Designing a nanobody against chitooligosaccharide deacetylase

Our target is a chitooligosaccharide deacetylase from Pseudomonadota: MPDRRRWKPSPLIRGSMALHAAAALGAVAAPAGWPWALAAVVGNHALLGAVGLWPRSGLLGPNLTRLPAANAGLGQVGLCFDDGPDPAVTPAVLDLLDATGAKASFFCIGDRAALHPGIVRDIVRRGHGVENHTRRHPKSFATFGPSAIRREVGEAQRLLHDLTGRPPRFFKAPAGLRNPLLEPVLAEMGLRLTTWTRRGYDTVWRDPARVTRRLTRGLAAGDLLMLHDGSAARAASGRAVALEVLPVLLDQLSTRGLTAVSLDGVPNA

Our starting nanobody is: DVQLQASGGGSVQAGGSLRLSCVASQNNKEGKLSGWYRQVPGSQRERVALIILEYISYAGSVEGRFTISRDNAKNSIYLQMNNLKPEDSAVYYCRANFGRTYWGQGTQVTVSS

Predicted complex (target, then binder):
């Protein structure tokens, strides 16, 4: 069910479009000045590229880094798990969420979801969200043109919709890195770009206490927290470090009167 | 609603042991009796030990000395505290999550040097 939205270029994108128009007109009106027109365009593309490498930036378009004010007013904290499903990790995450009454959103990689359709259906059946994290999680995603972006995002979108019976509403880019061509494609598909308030670095840090401190530093209602149920580092126990973190994280939310929720309650944009 | 009855506190010399118990009035929610906390006057309540499903976590200051356990048939959790130190002196609270957080009344632990 695609609820396409109209792409609204950000101020930076509108300014970039105006710059390109001025450079083109200047090159026609005063051809001898073409090196300045080229330098302006090259500089602008470098700027846009640098902004795309800043995951939490809103300069390329809307970027959900926190829950909306209404959800924050209810004492809610958004909880996300990326890169799953993983049969060694995801079911145990679901069990911990059930035991504590918490909900979360799972940003699934399409290829991993296809290998584990039962786990993906179980995520939804237990009342959690399933969201789009590309088909293949390509490391070079930030360099993709519109056709490649549509293919990666669109293939994952169709697969996850078929598995769960509902279309994903949110999208995370690999490592949070993207380019200006992503937002028009997301708008076309009715997807909202999502990143985080804080991430745990639980793909590299093996110490559960360190990950927990990172996630809970400045913890407040409306925070959007990220862990990994796929590709997580292993703690000294041999378990994915996220499994050691999650019980303590949920306890700290609860003792502060905060509730872990999925993105399901976030209004459509 | 839910009542949590904590007991087993008392006074003990450093190096001694105590065993705390917490019993919930409401049956049968696995993982709902979830842990022990402690509070010294003038400080925030701090985590001592958690038990959720098969996952157990201890504060670094008590790891190796304290053991949390659960008896679902008795709707109880326990905290075995060995090799007690004066800095362990506090009011100890048990915690449960039955749709919202519930705290026990607390039981005083005093460790004399």

All structures and binding effects here come from modeling, and none has been tested experimentally. Residues are numbered sequentially along each chain, without an antibody numbering scheme.

The site is mostly helical. On one side, the binder's CDR2 residues Leu50, Ile52, Leu53 and Tyr55 cover a largely hydrophobic patch that includes the target's Leu96, Ala99, Leu243, Pro247 and Val248. On the other, the target's Asp251, Ser254 and Thr255 meet CDR3 and the framework residues Tyr37 and Trp103. Every substitution is in the binder.

Variant 1. Versus the starting design, p.Asn97Phe is predicted to be a far stronger binder. In CDR3, Asn97 makes a hydrogen bond to the backbone of the target's Thr100. Phenylalanine gives that up and lies against Thr100, Leu250 and Ser254, while the binder's neighboring Phe98 gains contact with the target's Ala99 and Thr100. The longer, uncharged side chain probably fills space that asparagine leaves open. This becomes the best design so far.

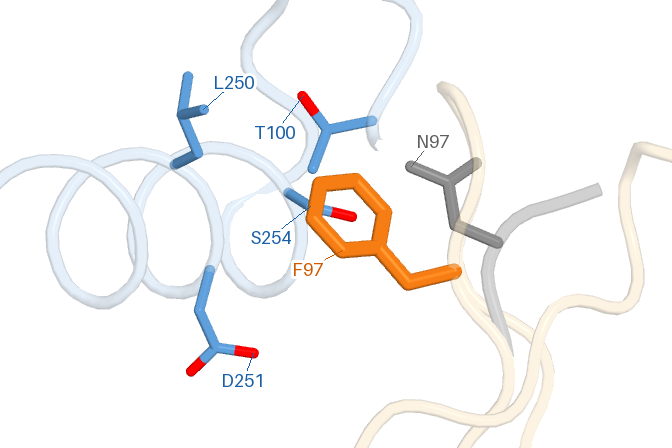
Here is p.Asn97Phe beside the target's Thr100, Leu250, Asp251 and Ser254, with the old side chain gray, the new one orange and target residues blue. Each close-up shows one of several predicted models, with close polar atoms joined by dashes; the discussion ignores those that don't recur across predictions.

Variant 2. After p.Ile52Ser + p.Tyr55Met + p.Phe98Leu, predicted affinity falls sharply. Before the change, the binder's Ile52 and Tyr55 share the target's Leu96 and Pro247, and its Phe98 rests on the target's Ala99, Thr100 and Gly101. The variant cannot be placed reliably on the target. All three replacements are smaller, so lost packing is a plausible cause.

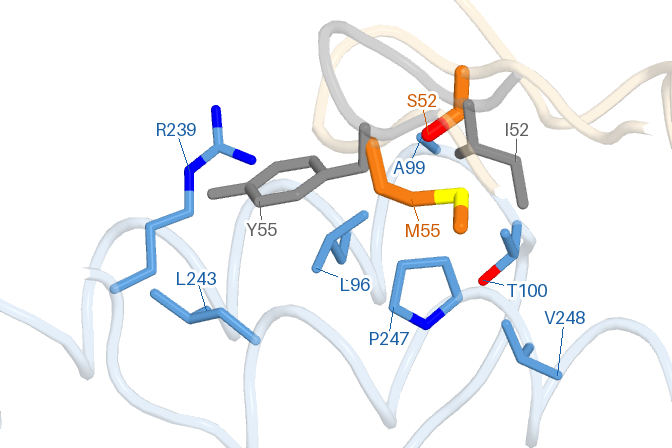
The variant is laid onto the earlier pose, showing p.Ile52Ser and p.Tyr55Met near the target's Leu96, Thr100, Leu243 and Pro247.

Variant 3. For p.Leu33Met + p.Phe97Lys + p.Phe98His, the computed verdict is destabilizing for binding. In CDR1, Met33 reaches the target's Thr100, Leu250 and Asp251, where leucine has no steady contact. But Lys97 trades the ring's packing for a hydrogen bond to the target's Thr100 backbone, and His98 makes no lasting contact. Losing both phenylalanines may outweigh what methionine adds.

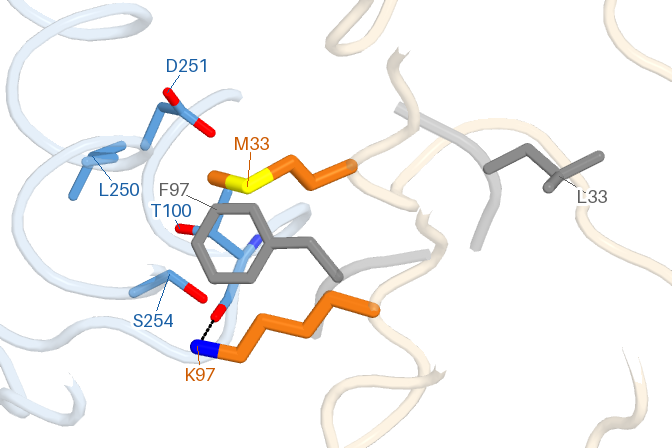
We see p.Leu33Met and p.Phe97Lys with the target's Thr100, Leu250, Asp251 and Ser254.

Variant 4. Against the best design so far, p.Leu53Asp + p.Phe97Ile is expected to bind far more weakly. No dependable binding arrangement emerges. The binder's Leu53 normally covers the target's Asp95, Leu96 and Ala99, so aspartate could bring charge repulsion as well as poorer packing. Isoleucine may also fit badly in place of the Phe97 ring, and we cannot separate the two effects.

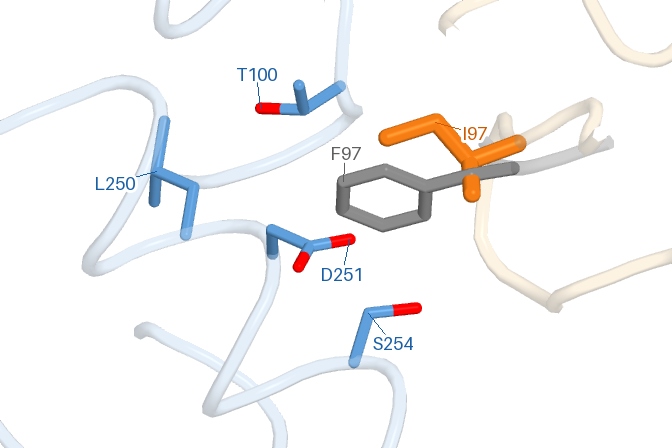
This view shows p.Phe97Ile near the target's Thr100, Leu250, Asp251 and Ser254.

Variant 5. With p.Leu50Glu + p.Arg95Tyr, modeled affinity is greatly reduced. The binder's Leu50 ordinarily sits on the target's Pro247, Val248 and Asp251, and its Arg95, in CDR3, forms a salt bridge with that aspartate. The variant finds no convincing position. It adds a negative charge beside the target's Asp251 and removes a positive one, which may explain the loss.

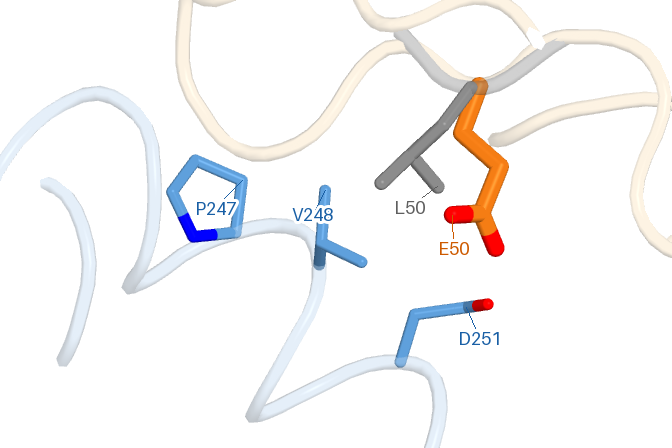
Laid onto the earlier pose, p.Leu50Glu appears with the target's Pro247, Val248 and Asp251.

Variant 6. The change p.Phe97Lys + p.Phe98His is computed to destabilize binding. Of phenylalanine's three target partners, Lys97 keeps only Ser254, and His98 merely grazes the target from Asp98 to Gly101. So this pair fares poorly with or without Met33, and we stay with variant 1.

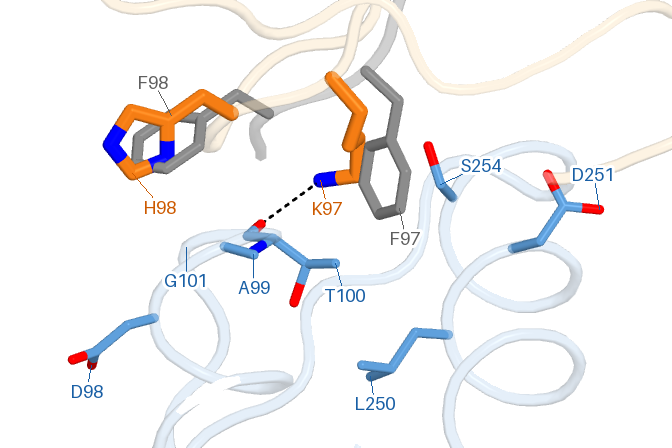
Here are p.Phe97Lys and p.Phe98His with the target's Asp98 to Gly101, Leu250, Asp251 and Ser254.

Variant 7. Versus the best design so far, p.Lys29Ile + p.Leu33Met + p.Phe97Gln is predicted to be the stronger binder. Met33 now contacts the target's Thr100, Pro247, Leu250 and Asp251, while Gln97 replaces ring packing with a hydrogen bond to the Thr100 backbone. The binder's framework Arg47 also reaches the target's Val248. Position 29, in CDR1, has no steady contact before or after. We cannot credit any one substitution, and we carry all three forward.

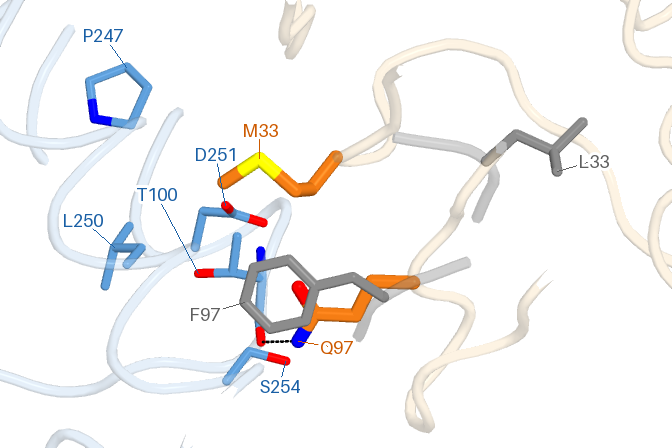
We see p.Leu33Met and p.Phe97Gln beside the target's Thr100, Pro247, Leu250, Asp251 and Ser254.

Variant 8. After p.Leu50Ile + p.Ile52Arg, predicted affinity drops steeply. The original pair covers the target's Leu96, Ala99, Pro247, Val248 and Asp251, whereas the variant has no trustworthy placement. Arginine would put a charge into the hydrophobic patch, and isoleucine's different branching may disturb the fit too.

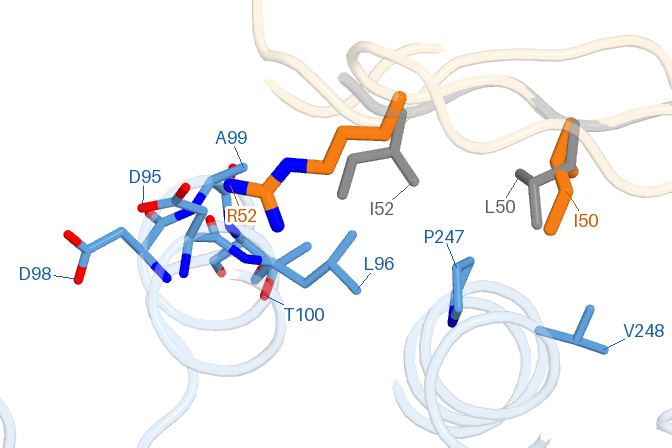
The substitutions p.Leu50Ile and p.Ile52Arg are laid onto the earlier pose, near the target's Leu96, Ala99, Pro247 and Val248.

Variant 9. For p.Gly31Arg, the modeled effect on binding is destabilizing. Both glycine and arginine at this CDR1 position only brush the target's Ala99, although the binder's Leu53 loses its contact with that alanine. The contacts explain little here; perhaps the loop needs glycine's backbone freedom.

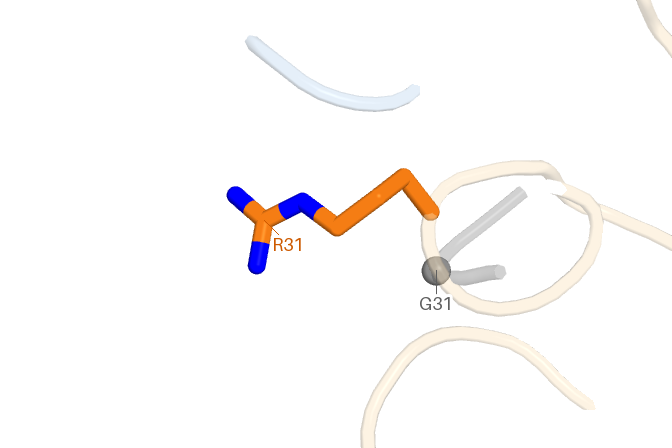
This is p.Gly31Arg, with no target residue close enough to be drawn.

Variant 10. Compared with the best design so far, p.Lys32Asn + p.Leu53Ile + p.Tyr55Arg is expected to be a much weaker binder. Again, no reliable complex forms. The binder's Lys32 hardly meets the target, so suspicion falls on CDR2. There, Leu53 changes shape, and a charged chain replaces the Tyr55 ring that lies across the target's Leu96, Arg239, Leu243 and Pro247. Repulsion from Arg239 may contribute.

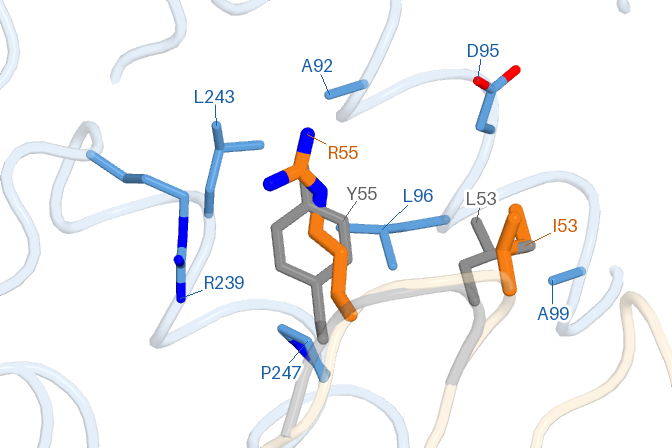
Here p.Leu53Ile and p.Tyr55Arg appear with target residues including Asp95, Leu96, Arg239 and Leu243.

Variant 11. With p.Leu50Phe + p.Leu53Phe + p.Thr101Trp, computed affinity is much lower. Both phenylalanines keep the leucines' target partners. In CDR3, Trp101 rests against the target's Ser254 in place of threonine's hydrogen bond, and the binder's Met33 and Arg47 each lose a contact. These modest changes hardly explain so large a loss, though three bulky rings may crowd the interface.

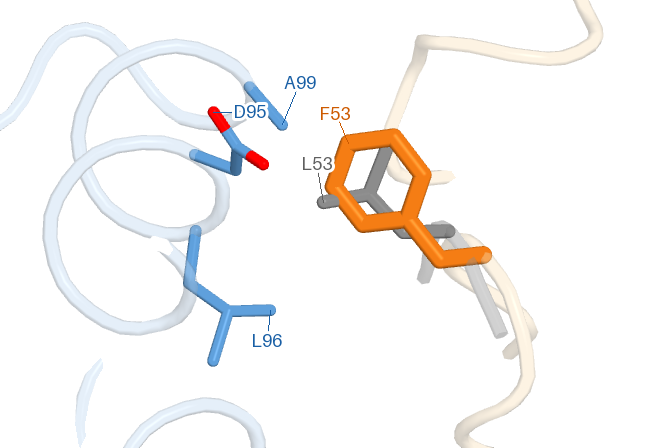
We see p.Leu53Phe against the target's Asp95, Leu96 and Ala99.

Variant 12. The reversion p.Met33Leu is predicted to be about neutral for binding. Leucine now reaches the target's Thr100, Leu250 and Asp251, missing only Pro247 among methionine's partners. This suggests that the gain in variant 7 owes more to Gln97 or Ile29 than to Met33. With no clear advantage to switching, we keep methionine.

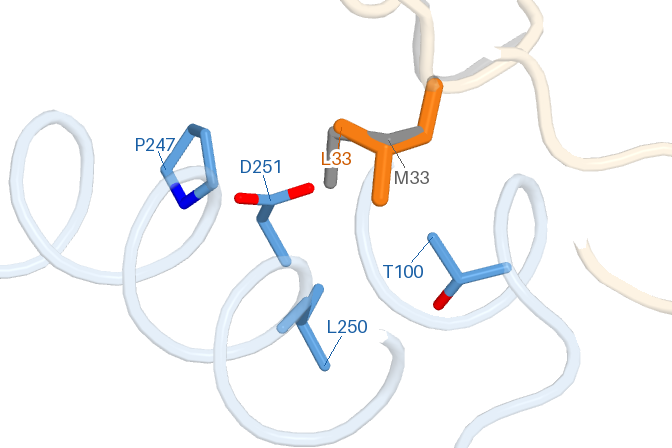
This view shows p.Met33Leu with the target's Thr100, Pro247, Leu250 and Asp251.

Variant 13. Versus the best design so far, p.Arg95Ser + p.Thr101Val is predicted to bind more strongly. Notice that Arg95's salt bridge to the target's Asp251 disappears, as do both original residues' hydrogen bonds to Ser254. Ser95 has no steady contact, and Val101 nestles against the target's Ser254 and Thr255. Meanwhile, the binder's Gln97 leaves the target's Thr100 backbone and hydrogen-bonds to both Asp251 and Ser254. Removing arginine may make room for that switch, although the two substitutions are only tried together. Both go forward.

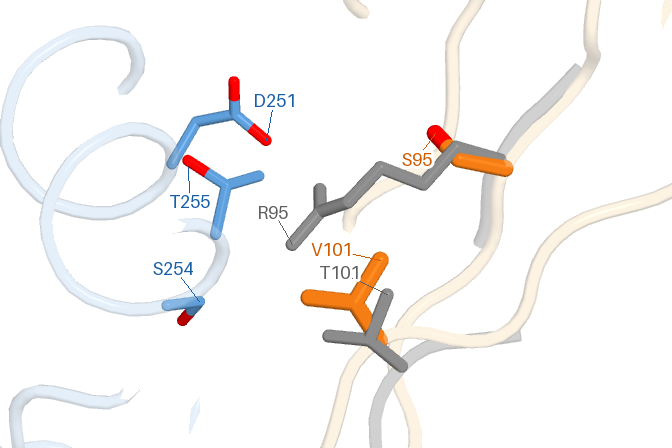
Here are p.Arg95Ser and p.Thr101Val beside the target's Asp251, Ser254 and Thr255.

Variant 14. After p.Leu50Arg, modeled affinity falls substantially. Arginine gains a salt bridge with the target's Asp251 but gives up leucine's contact with Val248, and the nanobody shifts. The binder's Tyr37 loses its hydrogen bond to that aspartate, and its Met33 leaves the target's Pro247 and Asp251. The new ion pair apparently cannot make up for the disrupted fit.

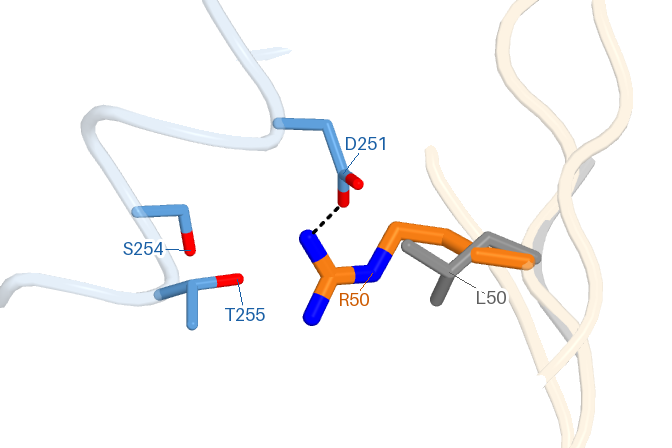
The old binder is laid onto the new pose, showing p.Leu50Arg with the target's Asp251, Ser254 and Thr255.

Variant 15. For p.Val101Ile, the computed verdict is roughly neutral. Isoleucine keeps valine's contact with the target's Ser254 but loses Thr255, which the binder's Tyr37 picks up. The extra carbon seems to offer little, so valine stays.

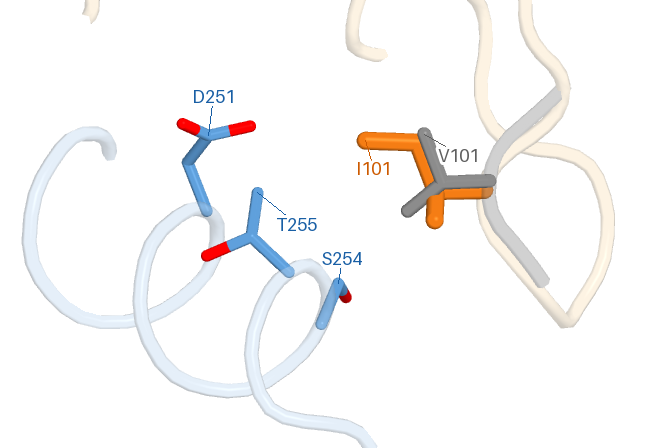
We see p.Val101Ile next to the target's Asp251, Ser254 and Thr255.

The best design overall is variant 13, which carries p.Lys29Ile + p.Leu33Met + p.Arg95Ser + p.Asn97Gln + p.Thr101Val. It has a confidently modeled interface and is predicted to bind far better than the start.

Its sequence is: DVQLQASGGGSVQAGGSLRLSCVASQNNIEGKMSGWYRQVPGSQRERVALIILEYISYAGSVEGRFTISRDNAKNSIYLQMNNLKPEDSAVYYCSAQFGRVYWGQGTQVTVSS

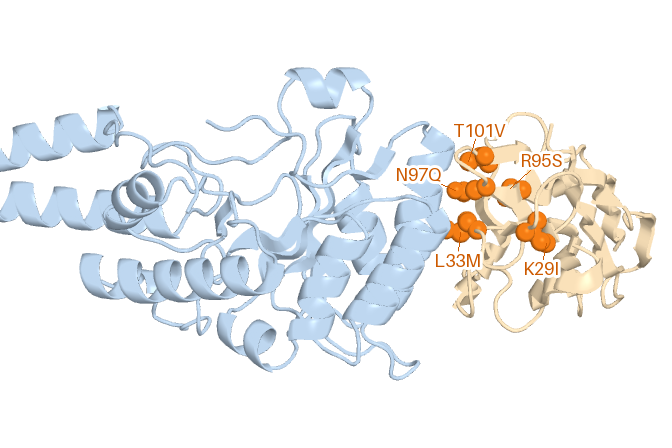
The whole final complex has the target in pale blue, the binder in pale orange and the side chains that differ from the start as orange spheres.

So what does this target want? The predictions favor keeping the binder's Leu50, Ile52, Leu53 and Tyr55 over the hydrophobic patch around the target's Leu96, Ala99, Pro247 and Val248. Every variant that alters this group fares far worse, although only p.Leu50Arg is tried alone.

Around the target's Asp251, Ser254 and Thr255, the predictions favor neutral hydrogen bonds from the binder's Tyr37 and Gln97, with a small Ser95 alongside and its Trp103 resting on the threonine. Binder position 101 takes valine or isoleucine, and position 33 takes methionine or leucine.

The models argue against adding charge or bulk to the CDR2 contacts, shrinking them, putting arginine in place of Gly31, or pairing Lys97 with His98. A salt bridge to the target's Asp251 appears dispensable, and not worth disturbing the packing around it.